The site on this histidine phosphatase family protein, from a Gammaproteobacteria bacterium, poses a problem of mixed chemistry. Arginines, histidines and glutamates lie among aromatic and aliphatic side chains and stretches of loop backbone. A binder has to cover nonpolar surface while compensating the polar groups that it cuts off from water.

Target sequence: MQNRLFVMRHGESLANRQGLIVSKPANGVAAYGLSDTGRQQADDSLKRETRLDSQTVIISSDFKRAVDTARIASERLGVDVPLTFDERLRERDFGDLELTDVSNYRKIWVLDKEDPDHTSDGVESVNAVVARLCGLLKDIDQRYSDKNILLVSHGDILQILQAVIERLPPANHRSVNHLGTAEIRQLSPC

Starting design, a 64-residue minibinder: MIDYSKLSQEEKVEAAKKVFAEYGYPEAYFAKNQPEIYARFLEELAKVKTLEDLDDLAIKYQAN

Predicted complex (target, then binder):
Amino acid sequence: MQNRLFVMRHGESLANRQGLIVSKPANGVAAYGLSDTGRQQADDSLKRETRLDSQTVIISSDFKRAVDTARIASERLGVDVPLTFDERLRERDFGDLELTDVSNYRKIWVLDKEDPDHTSDGVESVNAVVARLCGLLKDIDQRYSDKNILLVSHGDILQILQAVIERLPPANHRSVNHLGTAEIRQLSPC
Amino acid sequence: MIDYSKLSQEEKVEAAKKVFAEYGYPEAYFAKNQPEIYARFLEELAKVKTLEDLDDLAIKYQAN
Repeated sequence: MQNRLFVMRHGESLANRQGLIVSKPANGVAAYGLSDTGRQQADDSLKRETRLDSQTVIISSDFKRAVDTARIASERLGVDVPLTFDERLRERDFGDLELTDVSNYRKIWVLDKEDPDHTSDGVESVNAVVARLCGLLKDIDQRYSDKNILLVSHGDILQILQAVIERLPPANHRSVNHLGTAEIRQLSPC
Repeated sequence: MIDYSKLSQEEKVEAAKKVFAEYGYPEAYFAKNQPEIYARFLEELAKVKTLEDLDDLAIKYQAN
């Protein structure tokens, strides 16, 4: 029996509040957790969520903002087992743009559409992200059956994942429906 | 060229919706379900003077 795949973008983080790109483990694992607003967002999202339950398998990025979000999800859903973390859910690495203004995302997203293999400014290519996400999806399908799976991760990662699942070009990941902070969305193949 | 500093707040909101539209941005979700963040977005939107400012702001509230 197939698993049911859900994704959740982390709530508003201190990086979002400051308008900074925080994409490297050295910065994002130890720091830039949820803002107070981000914690409330995540709590409200889980309060409204009726499709998930205490048997949900939660797999999260180990970035602090994702960990904070996943803990709220685990508490609200009543999940008793320890959280699972997977580095393949980490935010896309933005290379030399780390700790610069978020307006720099636009030039990368423009280049993504032209060439999903580009690594301008040392950015992790869209296709490298696709590869690690496909590896994760394969491992999930091998390990679990008939489970609700909740992936807690980041904006670019989840936009690219949605494109992959919906069989849309991952290069066009900005054209899939925006996933808001703390939003939970079920992804299904078209 | 539109001088965004002369637009009413309602007109700026309509302009922002158009900028977000190609991404399927759920404005109703944003306003209803994230009211504190939406309030900060509106405060920053009030200060927008150019299309570039609007694009940068849209990126900020869509960004990772």

Every structure and binding effect described here is computed rather than measured. Target residues are marked as such, and all others belong to the binder. Each round mutates the parent sequence, meaning the best design so far, and is judged against it.

## Round 1: R40Q/N64H

R40, in helix 3, forms a salt bridge with target E12 and lies against target R17. The C-terminal N64 hydrogen-bonds to target H10 and Y105. The modelled interaction of R40Q/N64H loses strength against the parent sequence. The variant cannot be placed reliably on the target. Losing the salt bridge is a plausible cause, but either mutation could be responsible.

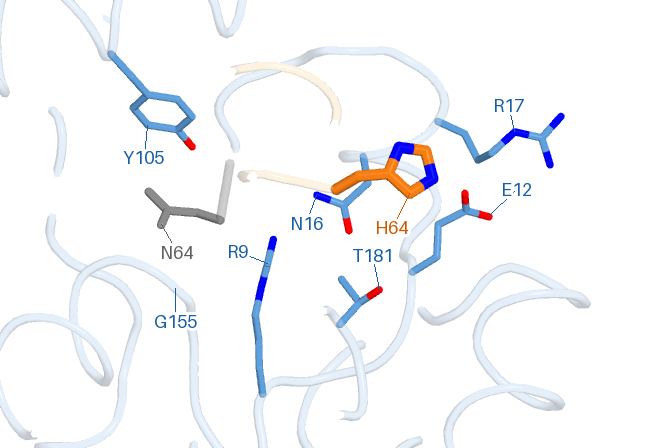
N64H laid onto the earlier design's pose near target R9, N16, Y105 and G155, with the old side chain gray, the new one orange and target residues blue. The close-ups each come from a single predicted structure, whose polar contacts are dashed; the text goes by what most predictions agree on, which may be fewer bonds.

## Round 2: P26V/K60R

P26 sits in a loop with no lasting target contact, while K60, in helix 4, rests on target V102. With P26V/K60R, the complex is predicted to be less stable. No dependable binding geometry emerges, so contacts cannot explain the loss or assign it to either mutation.

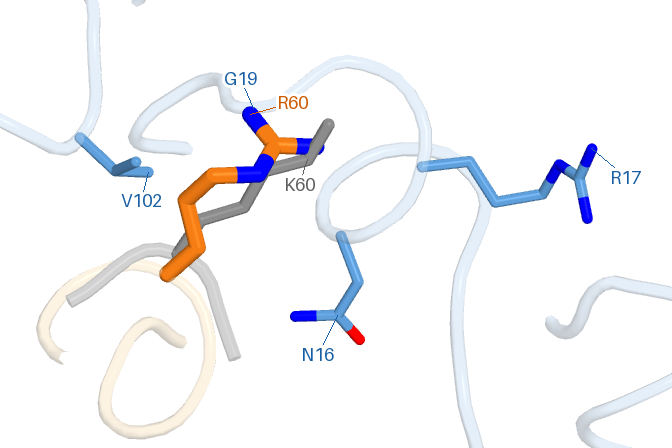
K60R with target N16, R17, G19 and V102.

## Round 3: I37F/A63W

I37, in helix 3, nestles against target E12, T37 and Q41. A63 touches target Y105, and its backbone hydrogen-bonds to target R9 and N16. I37F/A63W looks like a worse binder than the parent sequence in the prediction. Its placement is uncertain, but both mutations add bulk, so crowding at one or both positions is possible.

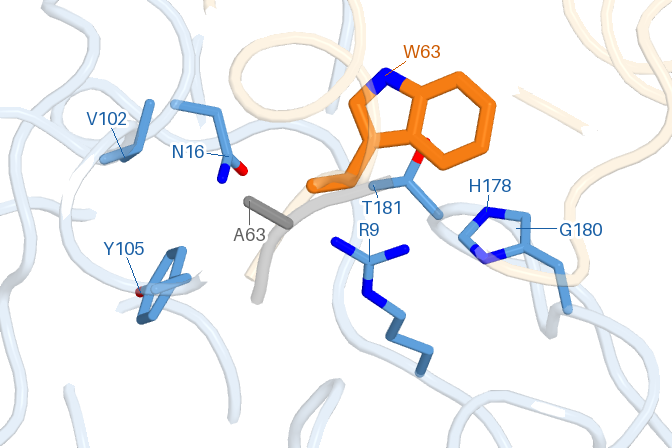
A63W with target R9, N16, V102, Y105 and H178.

## Round 4: I59S

I59, in helix 4, lies against target Y105, R106 and W109. The I59S variant probably binds less strongly, according to the model, and finds no well-defined position. Serine is small and polar, and presumably cannot cover this largely aromatic patch as isoleucine does.

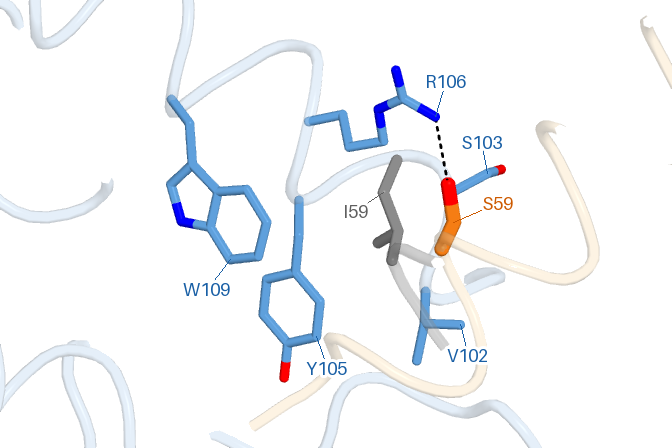
I59S with target V102, S103, Y105, R106 and W109.

## Round 5: P26A

This mutation replaces the loop proline, which has no regular partner on the target. The short version for P26A: likely no change in predicted binding. Alanine makes no consistent contact either, suggesting that the proline ring is dispensable. The mutation is not carried forward.

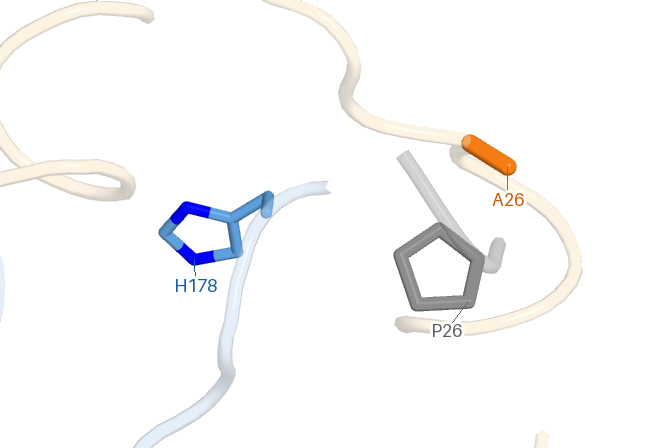
P26A with target H178.

## Round 6: E22D

E22, in helix 1, only grazes target R174. In silico, the affinity of E22D is on par with the parent sequence. The shorter aspartate loses that marginal contact, which apparently contributes little. The parent sequence keeps E22.

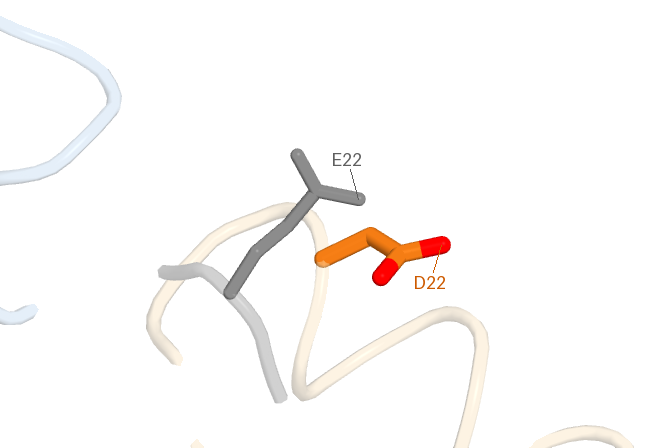
E22D, with no target residue close enough to be drawn.

## Round 7: R40Y

R40 pairs with target E12 while lying against the like-charged target R17. The computed interaction of R40Y is weaker than that of the parent sequence, and its bound arrangement is unresolved. Tyrosine removes any repulsion from target R17 but cannot form the salt bridge, which appears to matter more.

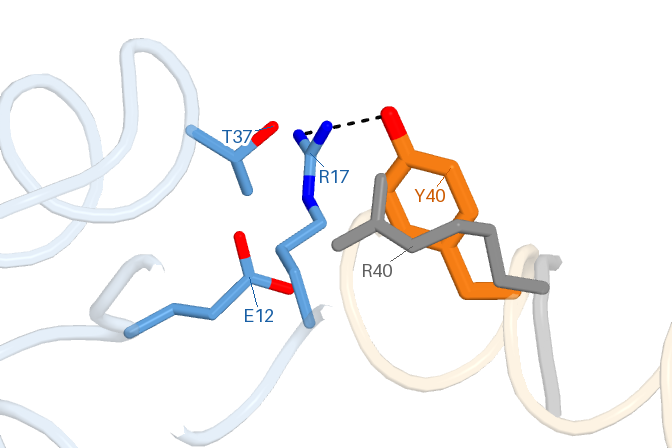
R40Y with target E12, R17 and T37.

## Round 8: Q62M

Q62, at the end of helix 4, leans on target H178. Once the binder acquires Q62M, the complex is expected to be more stable. M62 keeps that contact, and its backbone gains a hydrogen bond to target R9. A flexible, less polar side chain may fit the histidine ring better and help seat the helix end. Q62M enters the parent sequence.

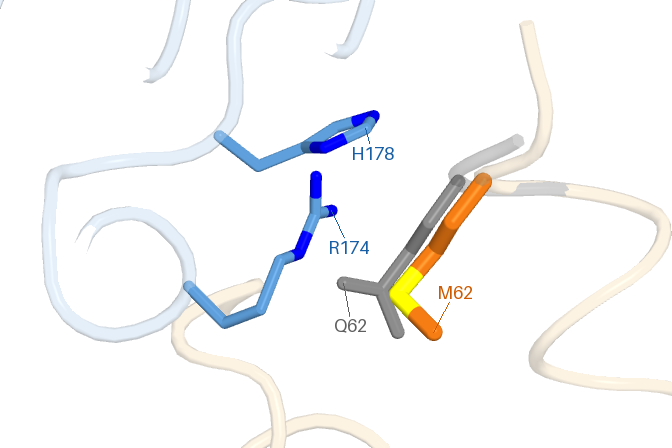
Q62M with target R174 and H178.

## Round 9: M62K/A63L

M62 contacts target R9 and H178. A63 fits against target V102 and Y105, with backbone hydrogen bonds to target R9 and N16. As modelled, M62K/A63L looks like a poorer binder than the parent sequence.

K62 retains methionine's contacts and adds a backbone hydrogen bond to target H178. L63 loses all of alanine's partners and meets target W109 and H178 instead, while Y29 loses a hydrogen bond to target E183. Leucine may be too large for alanine's place, although neither mutation is tested alone.

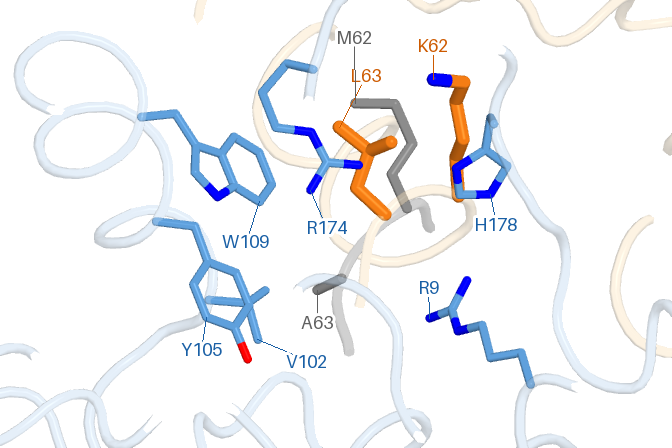
M62K/A63L with target R9, V102, Y105, W109, R174 and H178.

## Round 10: G24M

The loop residue G24 shares a backbone-to-backbone hydrogen bond with target H178. G24M is predicted to bind about as strongly as the parent sequence. M24 trades that bond for packing against the histidine, and Y23 gains hydrogen bonds to the backbone of target R174 and V176. Meanwhile Y25 leaves target H178, and Y29 and E36 lose hydrogen bonds. Gains and losses seem to cancel, and the mutation is not kept.

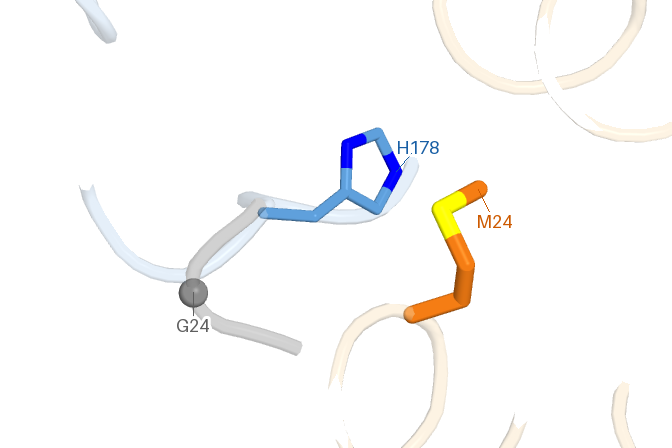
G24M with target H178, the old binder laid onto the new pose.

## Round 11: R40K

In the current parent sequence, R40 hydrogen-bonds to target T37 besides contacting target E12 and R17. The prediction for R40K, in short: likely worse binding. Lysine keeps the salt bridge and stays near the charge of target R17, but loses the packing and the hydrogen bond. Nearby E36 and I37 also lose contacts, despite gains elsewhere. Charge alone seems insufficient, and arginine's broad guanidinium group probably serves several partners at once.

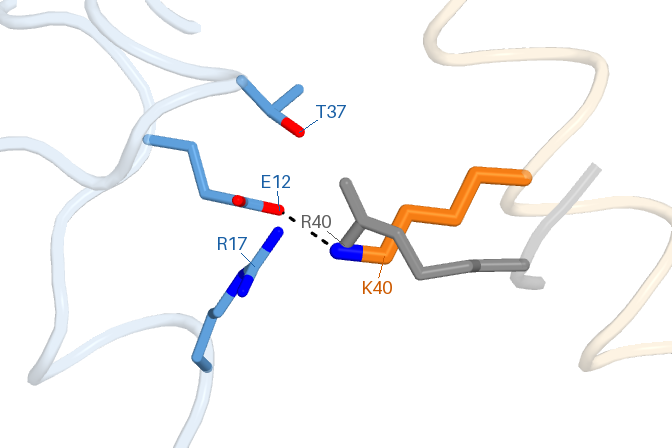
R40K with target E12, R17 and T37.

## Round 12: D56Q

D56, in helix 4, touches target S103 and forms a salt bridge with target R106. The computed affinity of D56Q roughly matches that of the parent sequence. Q56 still touches the serine but gives up the salt bridge. Target R106 pairs with E22 and hydrogen-bonds to Y23 instead, which may compensate. The parent sequence is unchanged.

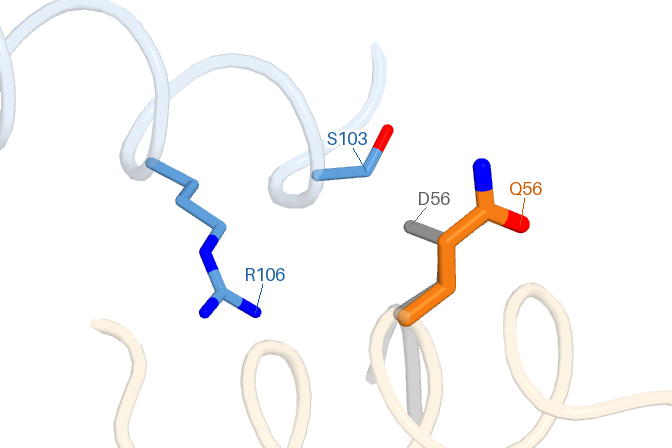
D56Q with target S103 and R106.

## Round 13: Q34R

Q34, in the loop before helix 3, makes hydrogen bonds to target T181, including its backbone. The predicted interaction of Q34R loses strength against the parent sequence. R34 only brushes target Q41, G180 and T181. Glutamine's shorter, neutral amide probably offers a hydrogen-bonding geometry that arginine cannot reproduce here.

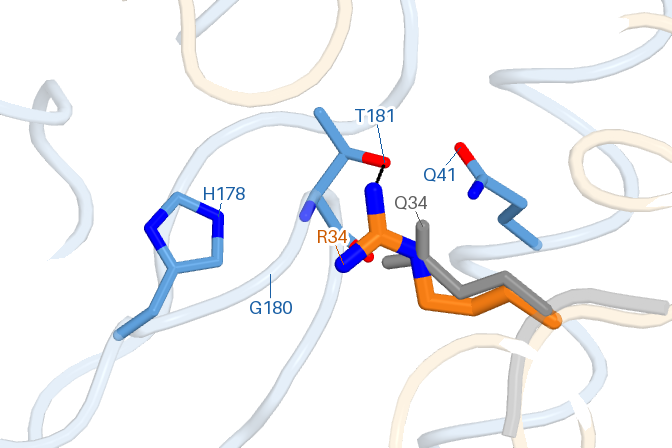
Q34R with target Q41, H178, G180 and T181.

## Round 14: Y29K/M62Y

Y29, in helix 2, lies against target E183 and hydrogen-bonds to it, while M62 contacts target R9 and H178. With Y29K/M62Y, the complex is expected to be about as stable as before.

K29 forms a salt bridge with target E183 and a hydrogen bond to the backbone of target H178, but approaches the positive target R185. Y62 spreads over target W109, R174 and H178 and hydrogen-bonds to that arginine, while losing the bond to target R9. Q34 and A63 also lose contacts. Both mutations may be tolerated, or one may offset the other. Neither is kept.

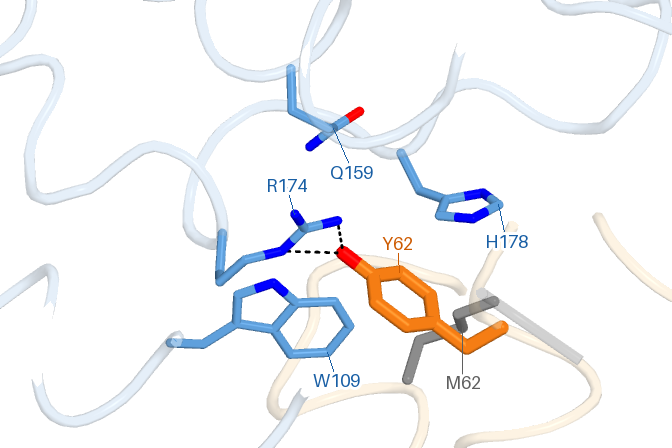
M62Y with target W109, Q159, R174 and H178.

## Round 15: G24S

G24 holds target H178 through a hydrogen bond between their backbones. In the model, G24S looks like a better binder than the parent sequence. S24 preserves that bond, touches target S175 and hydrogen-bonds to its backbone, although I59 loses contact with target Y105. Unlike methionine, the small polar serine seems to add an interaction without displacing the existing one. G24S is carried forward.

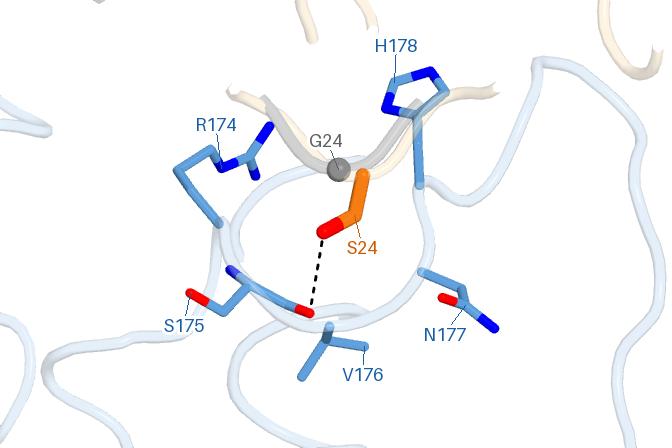
G24S with target R174, S175, V176, N177 and H178.

## Round 16: E36P/K60R

E36, in helix 3, now makes only glancing contact with target T37, and K60 rests on target V102. By the calculation, E36P/K60R probably binds more strongly, and it becomes the parent sequence.

R60 stays on target V102 and adds a hydrogen bond to the backbone of target R17. Y25 gains contact with target G180, I59 with target V102, and the Y61 backbone with target R9. P36 remains at the fringe, where it might stiffen the start of its helix. Neither mutation can be credited alone. K60R also appears in the unfavorable pair of round 2, so that loss may reflect P26V or the different background.

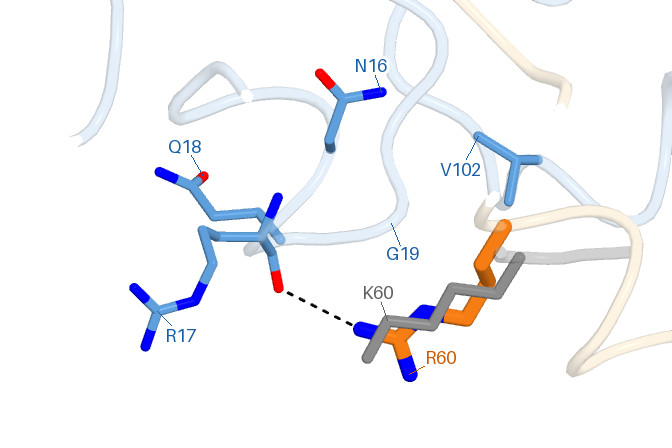
K60R with target N16, R17, Q18, G19 and V102.

## Round 17: D56N

D56 still sits against target S103 and pairs with target R106. The short version for D56N: likely no change in modelled binding. N56 replaces the salt bridge with a hydrogen bond to the same arginine, and Q34 picks up target Q41. Together with D56Q, this suggests that the charge here is optional. The mutation is not adopted.

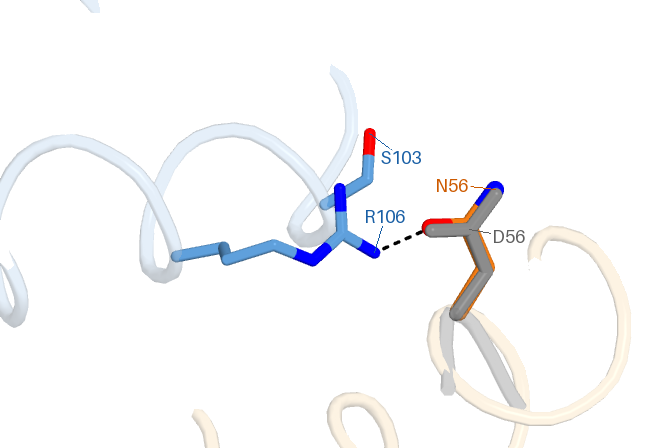
D56N with target S103 and R106.

## Round 18: Y25E

The loop residue Y25 covers target H178 and G180. In silico, the affinity of Y25E falls far below that of the parent sequence. E25 finds no stable partner, D56 loses target S103, and I59 loses target W109. A charged carboxylate is probably a poor substitute for the ring's packing surface, and the disturbance appears to reach helix 4.

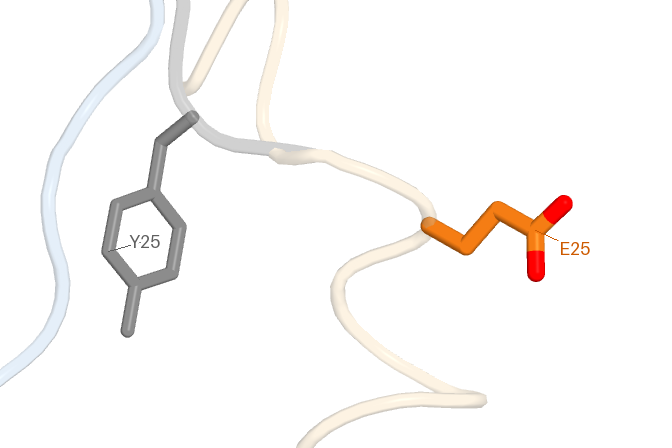
Y25E, with the old binder laid onto the new pose and no target residue near enough to be drawn.

## What the target wants

The best design overall is G24S/E36P/K60R/Q62M, from round 16. It is predicted to bind far better than the starting design, and its interface is modelled with confidence.

Final sequence: MIDYSKLSQEEKVEAAKKVFAEYSYPEAYFAKNQPPIYARFLEELAKVKTLEDLDDLAIRYMAN

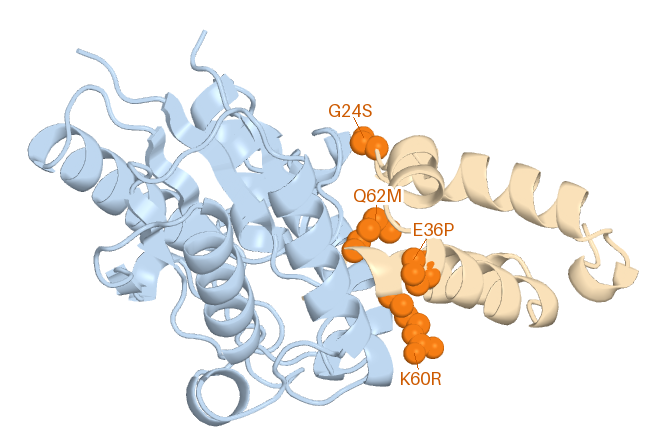
The whole final complex, with the target pale blue, the binder pale orange and the side chains that differ from the start as orange spheres.

Along the target stretch from R174 to T181, the predictions favor a small hydrogen-bonding serine at binder position 24, tyrosine's ring at 25, glutamine's amide at 34 and methionine over glutamine at 62. At 40 they favor arginine, which combines a salt bridge to target E12 with packing and hydrogen bonding.

In helix 4, they favor a hydrophobic residue at 59, against target V102 and W109. Arginine at 60 is supported only together with proline at 36. The terminal A63 and N64 make backbone hydrogen bonds around target R9 and H10 and seem worth preserving, though the evidence comes from paired mutations. Positions 22, 26 and 56 tolerate the modest single changes tried.

The predictions argue against a small polar residue at 59, arginine at 34, replacing R40 even with lysine and, less certainly, added bulk at 37 or 63. They argue most strongly against exchanging the ring of Y25 for glutamate.